# Shaping a helical minibinder against a TetR family regulator

This site on a TetR family transcriptional regulator from Reinekea poses a problem of mixed chemistry. A tryptophan and several aliphatic side chains lie among acidic residues and the polar backbone of a loop. Covering nonpolar surface is generally favorable, but polar groups that lose their water along the way need new partners.

The target sequence is: MTDKRTQLINAATDLFAREGFWNTSTARIAKHAGVATGTLFNYFASKEALIDAVYVEIKTRVADATLPGLPDLNDTVACFNHFWCTYIRWGVDNPIEHDLLQQMKLANMASQEAETQLHQQFAVMGQLLEHFSRLDNTVAVPLPYMIKLIFAQLEVAIDSAIDANLTGAALQQHIDTGFAIALRSLTIN

The starting binder, 63 residues long with two helices, is: VRLSAAALERLDFKVRATSIYSRIRAAEASDDDDDDNADELRRLQRQADDLFRAYRRRRRRRR

In silico complex, binder last:
């Protein structure tokens, strides 16, 4: 049973993906969710607050897909492989959310408050990446640069898999090849 | 090596969208609250939505 807040976020996600952000009214979102417009404003003070909630919800779904099943935290490469594989599979399985998330990042739509909230949700991954960045054979770049490089490669991998409609063994080979490339791009030969 | 039609459409979307979003951010950051700035912002917002909607529609057809 889905609560009204989640129903509103799901309706907003669907309508934003189909019609865009700026021309989708809160009244239409409420109607699509089967909720009165006044009820929407009980949950979200503004359209901007609802956009933040959509962003946070999508990123929370990514966390739910990627954080469970992490291997031994001392095995940094295995943890990176787990994150790599689970993130790409999430993106391929959720192309609407993936596309919307990428547009939100490109348009810089999320508030600083939303970004701060997400930083806490991904704290374990932040710690793992920081540890990885300090390994002897890791490229000497600032951690923010390394994070951007990893996510750029993840986006390419997801988009390429969606564009080619990869499934099954072909998808797994694509994921594995991409990980080998990503790992090599972060290490010194 | 040739880029696929899907890859070209994604690149085209990102190039066009980056330009429009940058202009939206500039209009939003402006201290001017006059009608000309508001009209420009609405026009850019409409262009952004139209561009994304067209891109999403094409990606849905491939699936």
């Amino acid at each position: 049973m889905t609560d009204k807040r989640t129903q509103l976020i799901n309706a907003a996600t669907d309508l934003f993906a189909r019609e865009g952000f700026w021309n989708t009214s809160t009244a239409r979102i409420a109607k699509h969710a089967g909720v009165a417009t006044g009820t929407l404003f009980n949950y979200f003070a503004s359209k901007e607050a609802l956009i933040d909630a959509v962003y946070v919800e999508i990123k929370t779904r990514v966390a739910d897909a990627t954080l469970p099943g992490l291997p031994d935290l001392n095995d940094t490469v295995a943890c990176f492989n787990h994150f790599w594989c689970t993130y790409i599979r999430w993106g391929v399985d959720n192309p609407i959310e993936h596309d919307l998330l990428q547009q939100m990042k490109l348009a810089n739509m999320a508030s600083q408050e939303a970004e701060t909230q997400l930083h806490q949700q991904f704290a374990v991954m932040g710690q793992l990446l920081e540890h990885f960045s300090r390994l002897d054979n890791t490229v000497a770049v600032p951690l923010p640069y390394m994070i951007k490089l990893i996510f750029a490669q993840l986006e390419v991998a997801i988009d390429s898999a969606i564009d080619a409609n990869l499934t099954g063994a072909a998808l797994q080979q694509h994921i594995d090849t991409g990980f080998a490339i990503a790992l090599r791009s972060l290490t010194i030969n | 090596v040739r880029l696929s039609a899907a890859a070209l459409e994604r690149l085209d979307f990102k190039v066009r969208a980056t330009s429009i979003y940058s202009r939206i951010r500039a209009a939003e950051a402006s201290d001017d609250d006059d009608d000309d700035n508001a009209d420009e912002l609405r026009r850019l917002q409409r262009q952004a939505d139209d561009l994304f909607r067209a891109y999403r529609r094409r990606r849905r057809r491939r699936r």

All structures and outcomes described here are computed predictions, and none has been checked by experiment. Each design is made from, and compared with, the best one so far, called the working design.

## Design 1

Substituting R10Y, A17F, F52K and R63F greatly reduces predicted binding. In the starting binder, R10 forms salt bridges with target D159 and D163, while F52 rests against target A17, L100 and Q103. Binder A17 grazes target L106, and R63 reaches target V92 and P95. The variant cannot be placed reliably on the target. Losing the salt bridges and putting a charge into a partly nonpolar patch are both plausible causes.

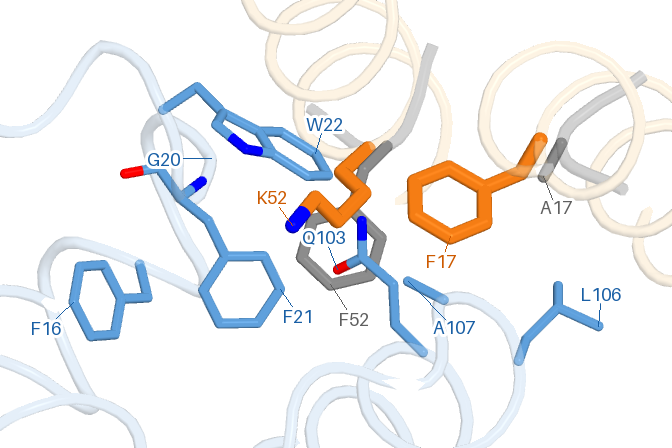
F52K and A17F laid onto the earlier pose, with old side chains gray, new ones orange, and target residues, including W22, Q103 and L106, blue. Each close-up shows one of several predicted models, with close polar atoms joined by dashes; some don't hold up in repeat predictions, and the text doesn't count them.

## Design 2

With A7E, Q45R and R53V, predicted binding is improved. The binder gives up a marginal contact between position 7 and target D163. Its R45 lies against target W22 as the glutamine did, and V53 keeps the contacts with target R18 and E19. Arginine may suit the tryptophan ring, and valine may relieve repulsion from target R18, but the effects cannot be separated. This becomes the working design.

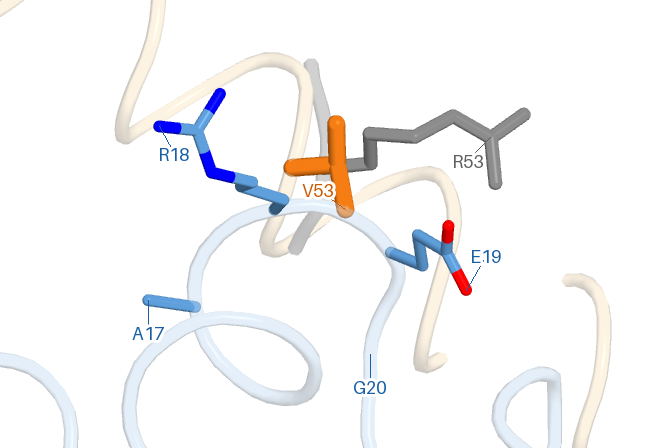
R53V beside target A17, R18, E19 and G20.

## Design 3

The calculation strongly disfavors R45L, R56Q and R59L together. In the working design, R45 contacts target W22, R56 pairs with target D99, and R59 forms salt bridges with target D99, D159 and D163. No dependable complex emerges with the neutral replacements, possibly because too much positive charge has been withdrawn from an acidic surface.

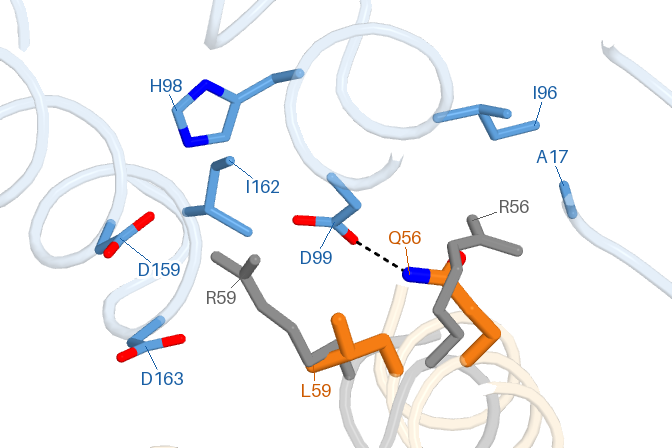
R56Q and R59L with target I96, D99, D159 and D163.

## Design 4

L8Q, R46K and V53A leave predicted binding essentially unchanged. Binder position 8 makes no lasting contact in either form, and position 46 only brushes target N23. A53 keeps target E19 but no longer reaches R18, suggesting that the bulk of valine is dispensable. Elsewhere, target D159 trades binder R59 for R10 as its partner. The substitutions are not retained.

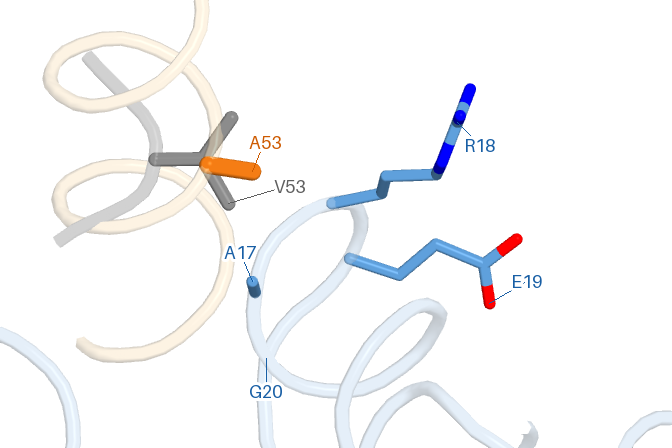
V53A next to target R18 and E19.

## Design 5

F13D, Y21E, R25N and F52M make the modelled interaction much weaker. Before the change, binder Y21 covers target W22, Q103, L106 and A107, and binder F52 meets target D99, L100 and Q103. The binder's F13 and R25 sit at the fringe, near target L106. The variant's position is uncertain, but losing aromatic surface while adding carboxylates near nonpolar residues is a likely cost.

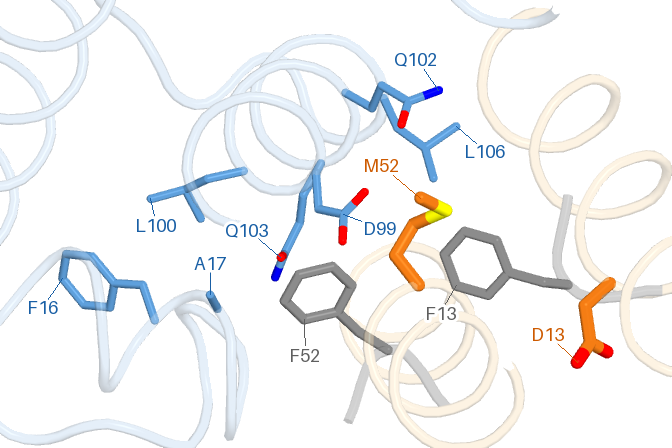
F52M and F13D among target D99, L100, Q103 and L106.

## Design 6

Predicted binding falls sharply with F13Y, Y21T, A48S and D49L. The working design's D49 nestles into the target loop from G20 to N23, hydrogen bonding to the backbone of target F21, W22 and N23. A leucine side chain cannot make those bonds. Binder Y21 and A48, both against target W22, are replaced too, so the absence of a convincing bound arrangement cannot be assigned to position 49 alone.

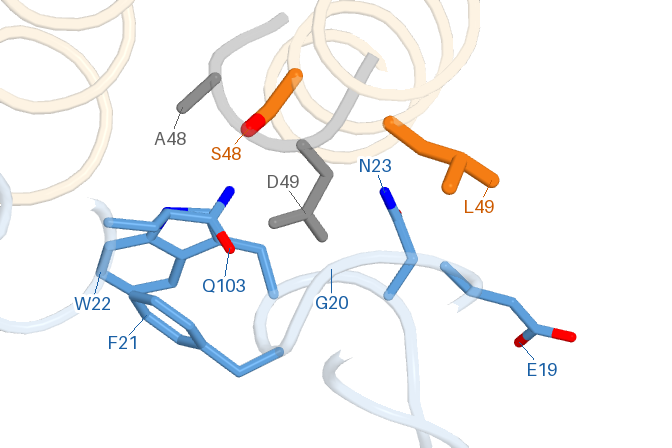
D49L and A48S near target G20, F21, W22 and N23.

## Design 7

R25M, R45Y, D50E and R59L are predicted to impair binding severely. Binder R25 and D50 have only glancing contacts beforehand, whereas R45 lies on target W22 and R59 engages target D99, D159 and D163. As in design 3, both of these arginines are gone and the docking is unreliable. Binder R56 survives this time, so keeping it is not enough.

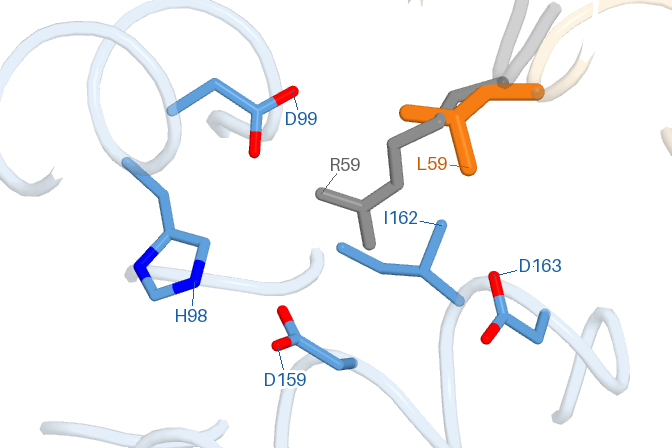
R59L with target D99, D159, I162 and D163.

## Design 8

The combination A17V, R45K, D49S and R59A is heavily disfavored by the calculation. No trustworthy pose remains, so the explanation rests on the earlier contacts. Lysine preserves the charge that faced target W22, but alanine cannot pair with the target's aspartates. Serine can hydrogen bond, yet it is shorter than aspartate and uncharged, and may hold the target loop poorly.

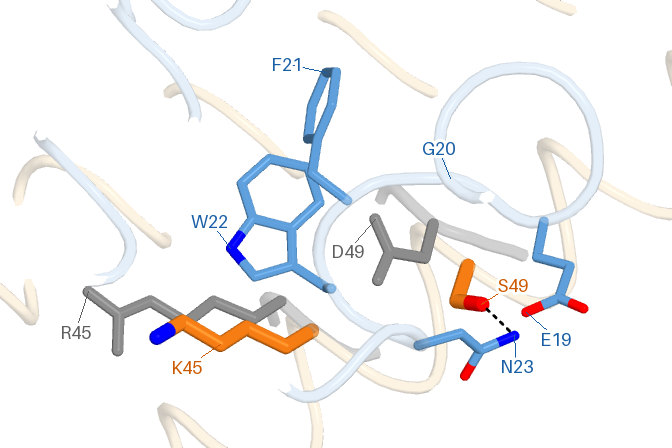
D49S and R45K beside target F21, W22 and N23.

## Design 9

With R45N, D49G and R63K, the modelled interaction gets far weaker. Binder R63 is peripheral in the working design, which points toward the other substitutions. Glycine removes the side chain that binds the target loop and tends to loosen a helix, while asparagine offers target W22 less surface than arginine does. The new contacts cannot be determined.

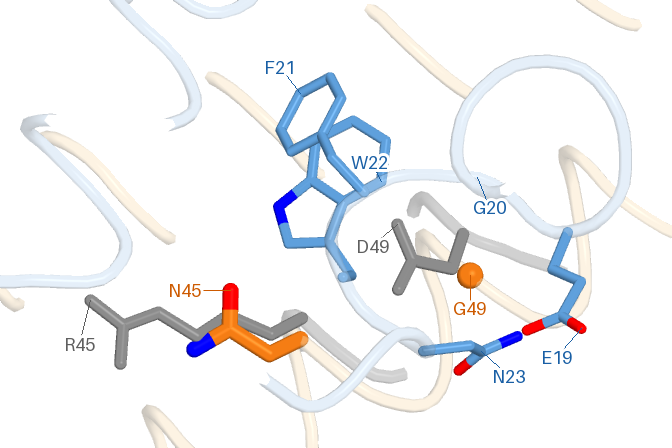
D49G and R45N with the target segment from E19 to N23.

## Design 10

F13L, R46H, D49Q and R63K reduce predicted binding by a wide margin. Binder F13, R46 and R63 only skim the target, leaving D49 as the substantial contact being altered, and again no clear binding mode results. Glutamine is polar but longer and neutral. This is the clearest suggestion so far that the target loop prefers a short carboxylate, although the substitution is not isolated.

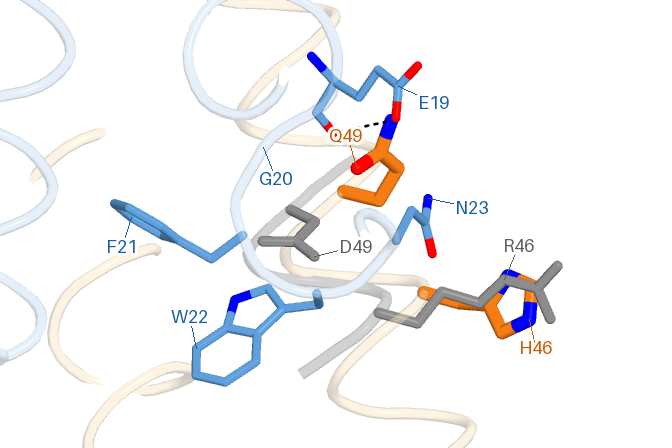
D49Q and R46H near target G20, W22 and N23.

## Design 11

The modelled interaction gets stronger with R2T, Y21F, R25H and Y55F. Binder F21 keeps the ring against target W22, L106 and A107 but loses the tyrosine's hydrogen bond to target Q103, which now bonds to binder D49. Where R25 scarcely reached target L106, H25 hydrogen bonds to its backbone and contacts target A107. Binder positions 2 and 55 remain off the interface. The closer fit of histidine is an attractive explanation, though unproven. This is the new working design.

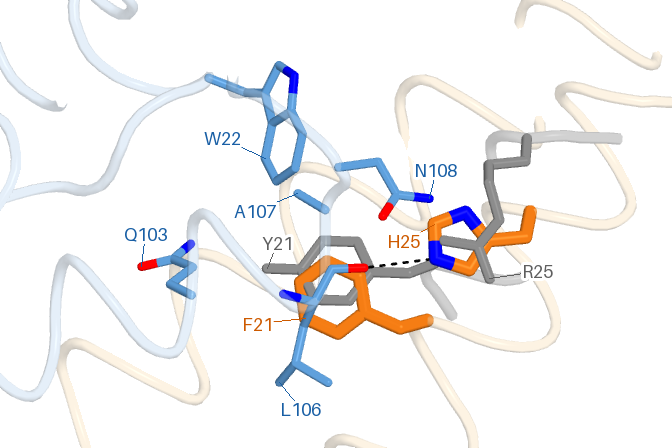
Y21F and R25H with target W22, Q103, L106 and A107.

## Design 12

L8Q, V15T, V53A and R56M are favored by the calculation. Binder R56, which by now hydrogen bonds to the backbone of target A17 and touches D99, gives way to a methionine lying against target I96 and D99. Binder R10 gains a salt bridge to that same D99, and A53 retains target E19. Binder positions 8 and 15 make no sustained contact.

Since L8Q and V53A belonged to the neutral design 4, R56M is a plausible contributor, supplying a flexible nonpolar partner for isoleucine while R10 meets the charge. All four substitutions pass into the working design.

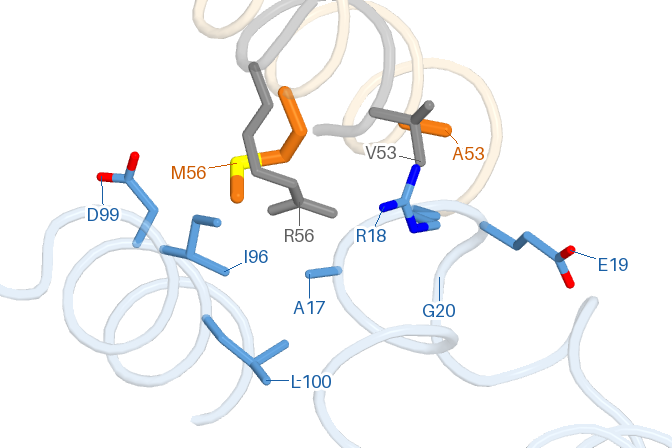
R56M and V53A among target A17, E19, I96 and D99.

## Design 13

A6E, R10N, F13H and A48V leave predicted binding much reduced. Here the complex can still be interpreted. Binder R10's salt bridges to target D99, D159 and D163 are replaced by a hydrogen bond from N10 to D163, and E6 brings a negative charge against that same aspartate. Binder H13 bonds to target Q103 and V48 meets target W22, but H25 loses its hold on target L106 through N108. Poorer charge matching probably contributes, and the added contacts do not compensate.

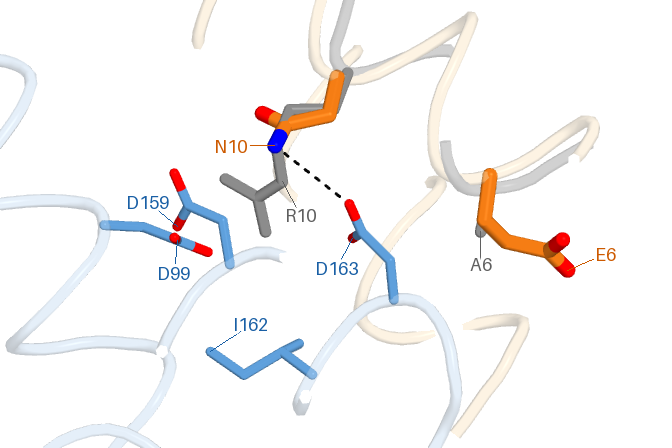
R10N and A6E beside target D99, D159 and D163.

## Design 14

After A5P, S19A and A38R, predicted binding is about the same. None of these binder positions engages the target consistently, before or after, which may explain the tolerance. The working design is kept.

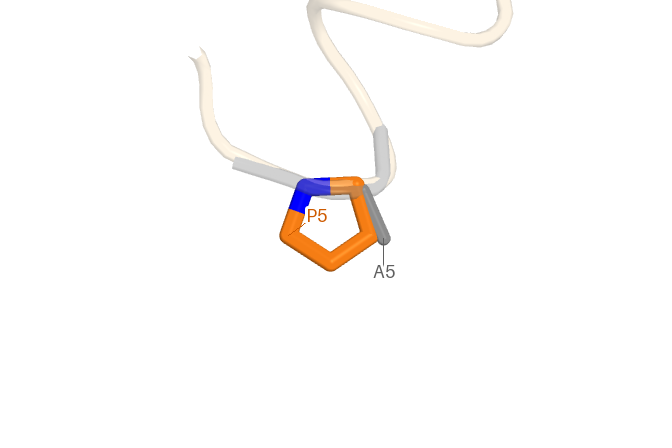
A5P in the binder, with no target residue near enough to be drawn.

## Design 15

R46N, A48E, F52Q and R59F greatly weaken the modelled interaction. In the working design, F52 sits against target A17, D99, L100 and Q103, and R59 pairs with target D99, while R46 and A48 make only light contact. The variant has no well-defined placement. Loss of the ring at 52, loss of the salt bridge and a new carboxylate near target W22 could each contribute.

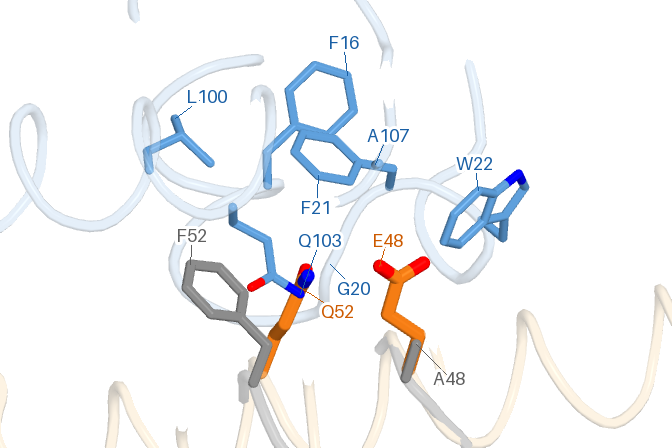
F52Q and A48E laid onto the earlier pose, with target W22, L100 and Q103.

## The resulting binder

Design 12 is the best overall, with a confidently modelled interface and predicted binding far better than at the start. It carries R2T, A7E, L8Q, V15T, Y21F, R25H, Q45R, R53A, Y55F and R56M.

Its sequence is: VTLSAAEQERLDFKTRATSIFSRIHAAEASDDDDDDNADELRRLRRQADDLFAAFMRRRRRRR

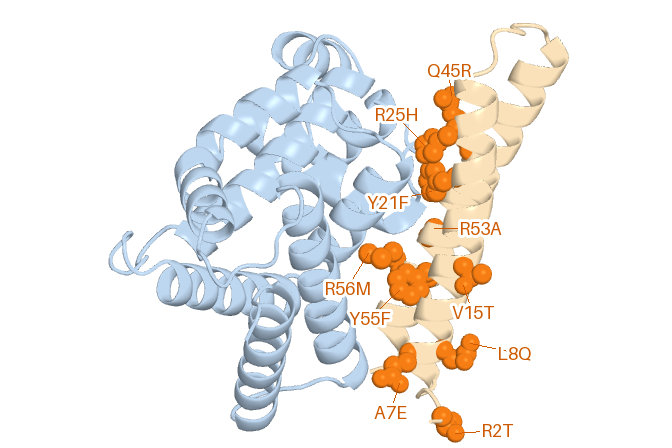
The whole final complex, with the target pale blue, the binder pale orange, and side chains that differ from the start as orange spheres.

## What this target wants

Because substitutions always came in groups, preferences at single positions are inferences. The predictions favor an aspartate at binder position 49 to hydrogen bond with the backbone of target F21 to N23. Nearby they favor aromatic rings, at binder position 21 against target W22, L106 and A107, and at binder position 52 against target L100 and Q103. The tyrosine hydroxyl at 21 appears unnecessary. Binder H25 and R45 extend this region, meeting the backbone of target L106 and the ring of target W22, respectively.

Opposite the target's acidic patch, the predictions favor positive side chains. Binder R10 pairs with target D99, D159 and D163, binder R59 with target D99, and binder K14, which was never varied, with target E155 and D159. Arginine is not needed everywhere, since methionine suits binder position 56 and a small neutral residue suffices at 53.

The changes to avoid in the binder are those found in strongly disfavored designs: replacing D49, even with another polar residue, removing the rings at 21 or 52, neutralizing R10 or R59, and placing a carboxylate at 6, against target D163, or at 21 or 48, beside target W22.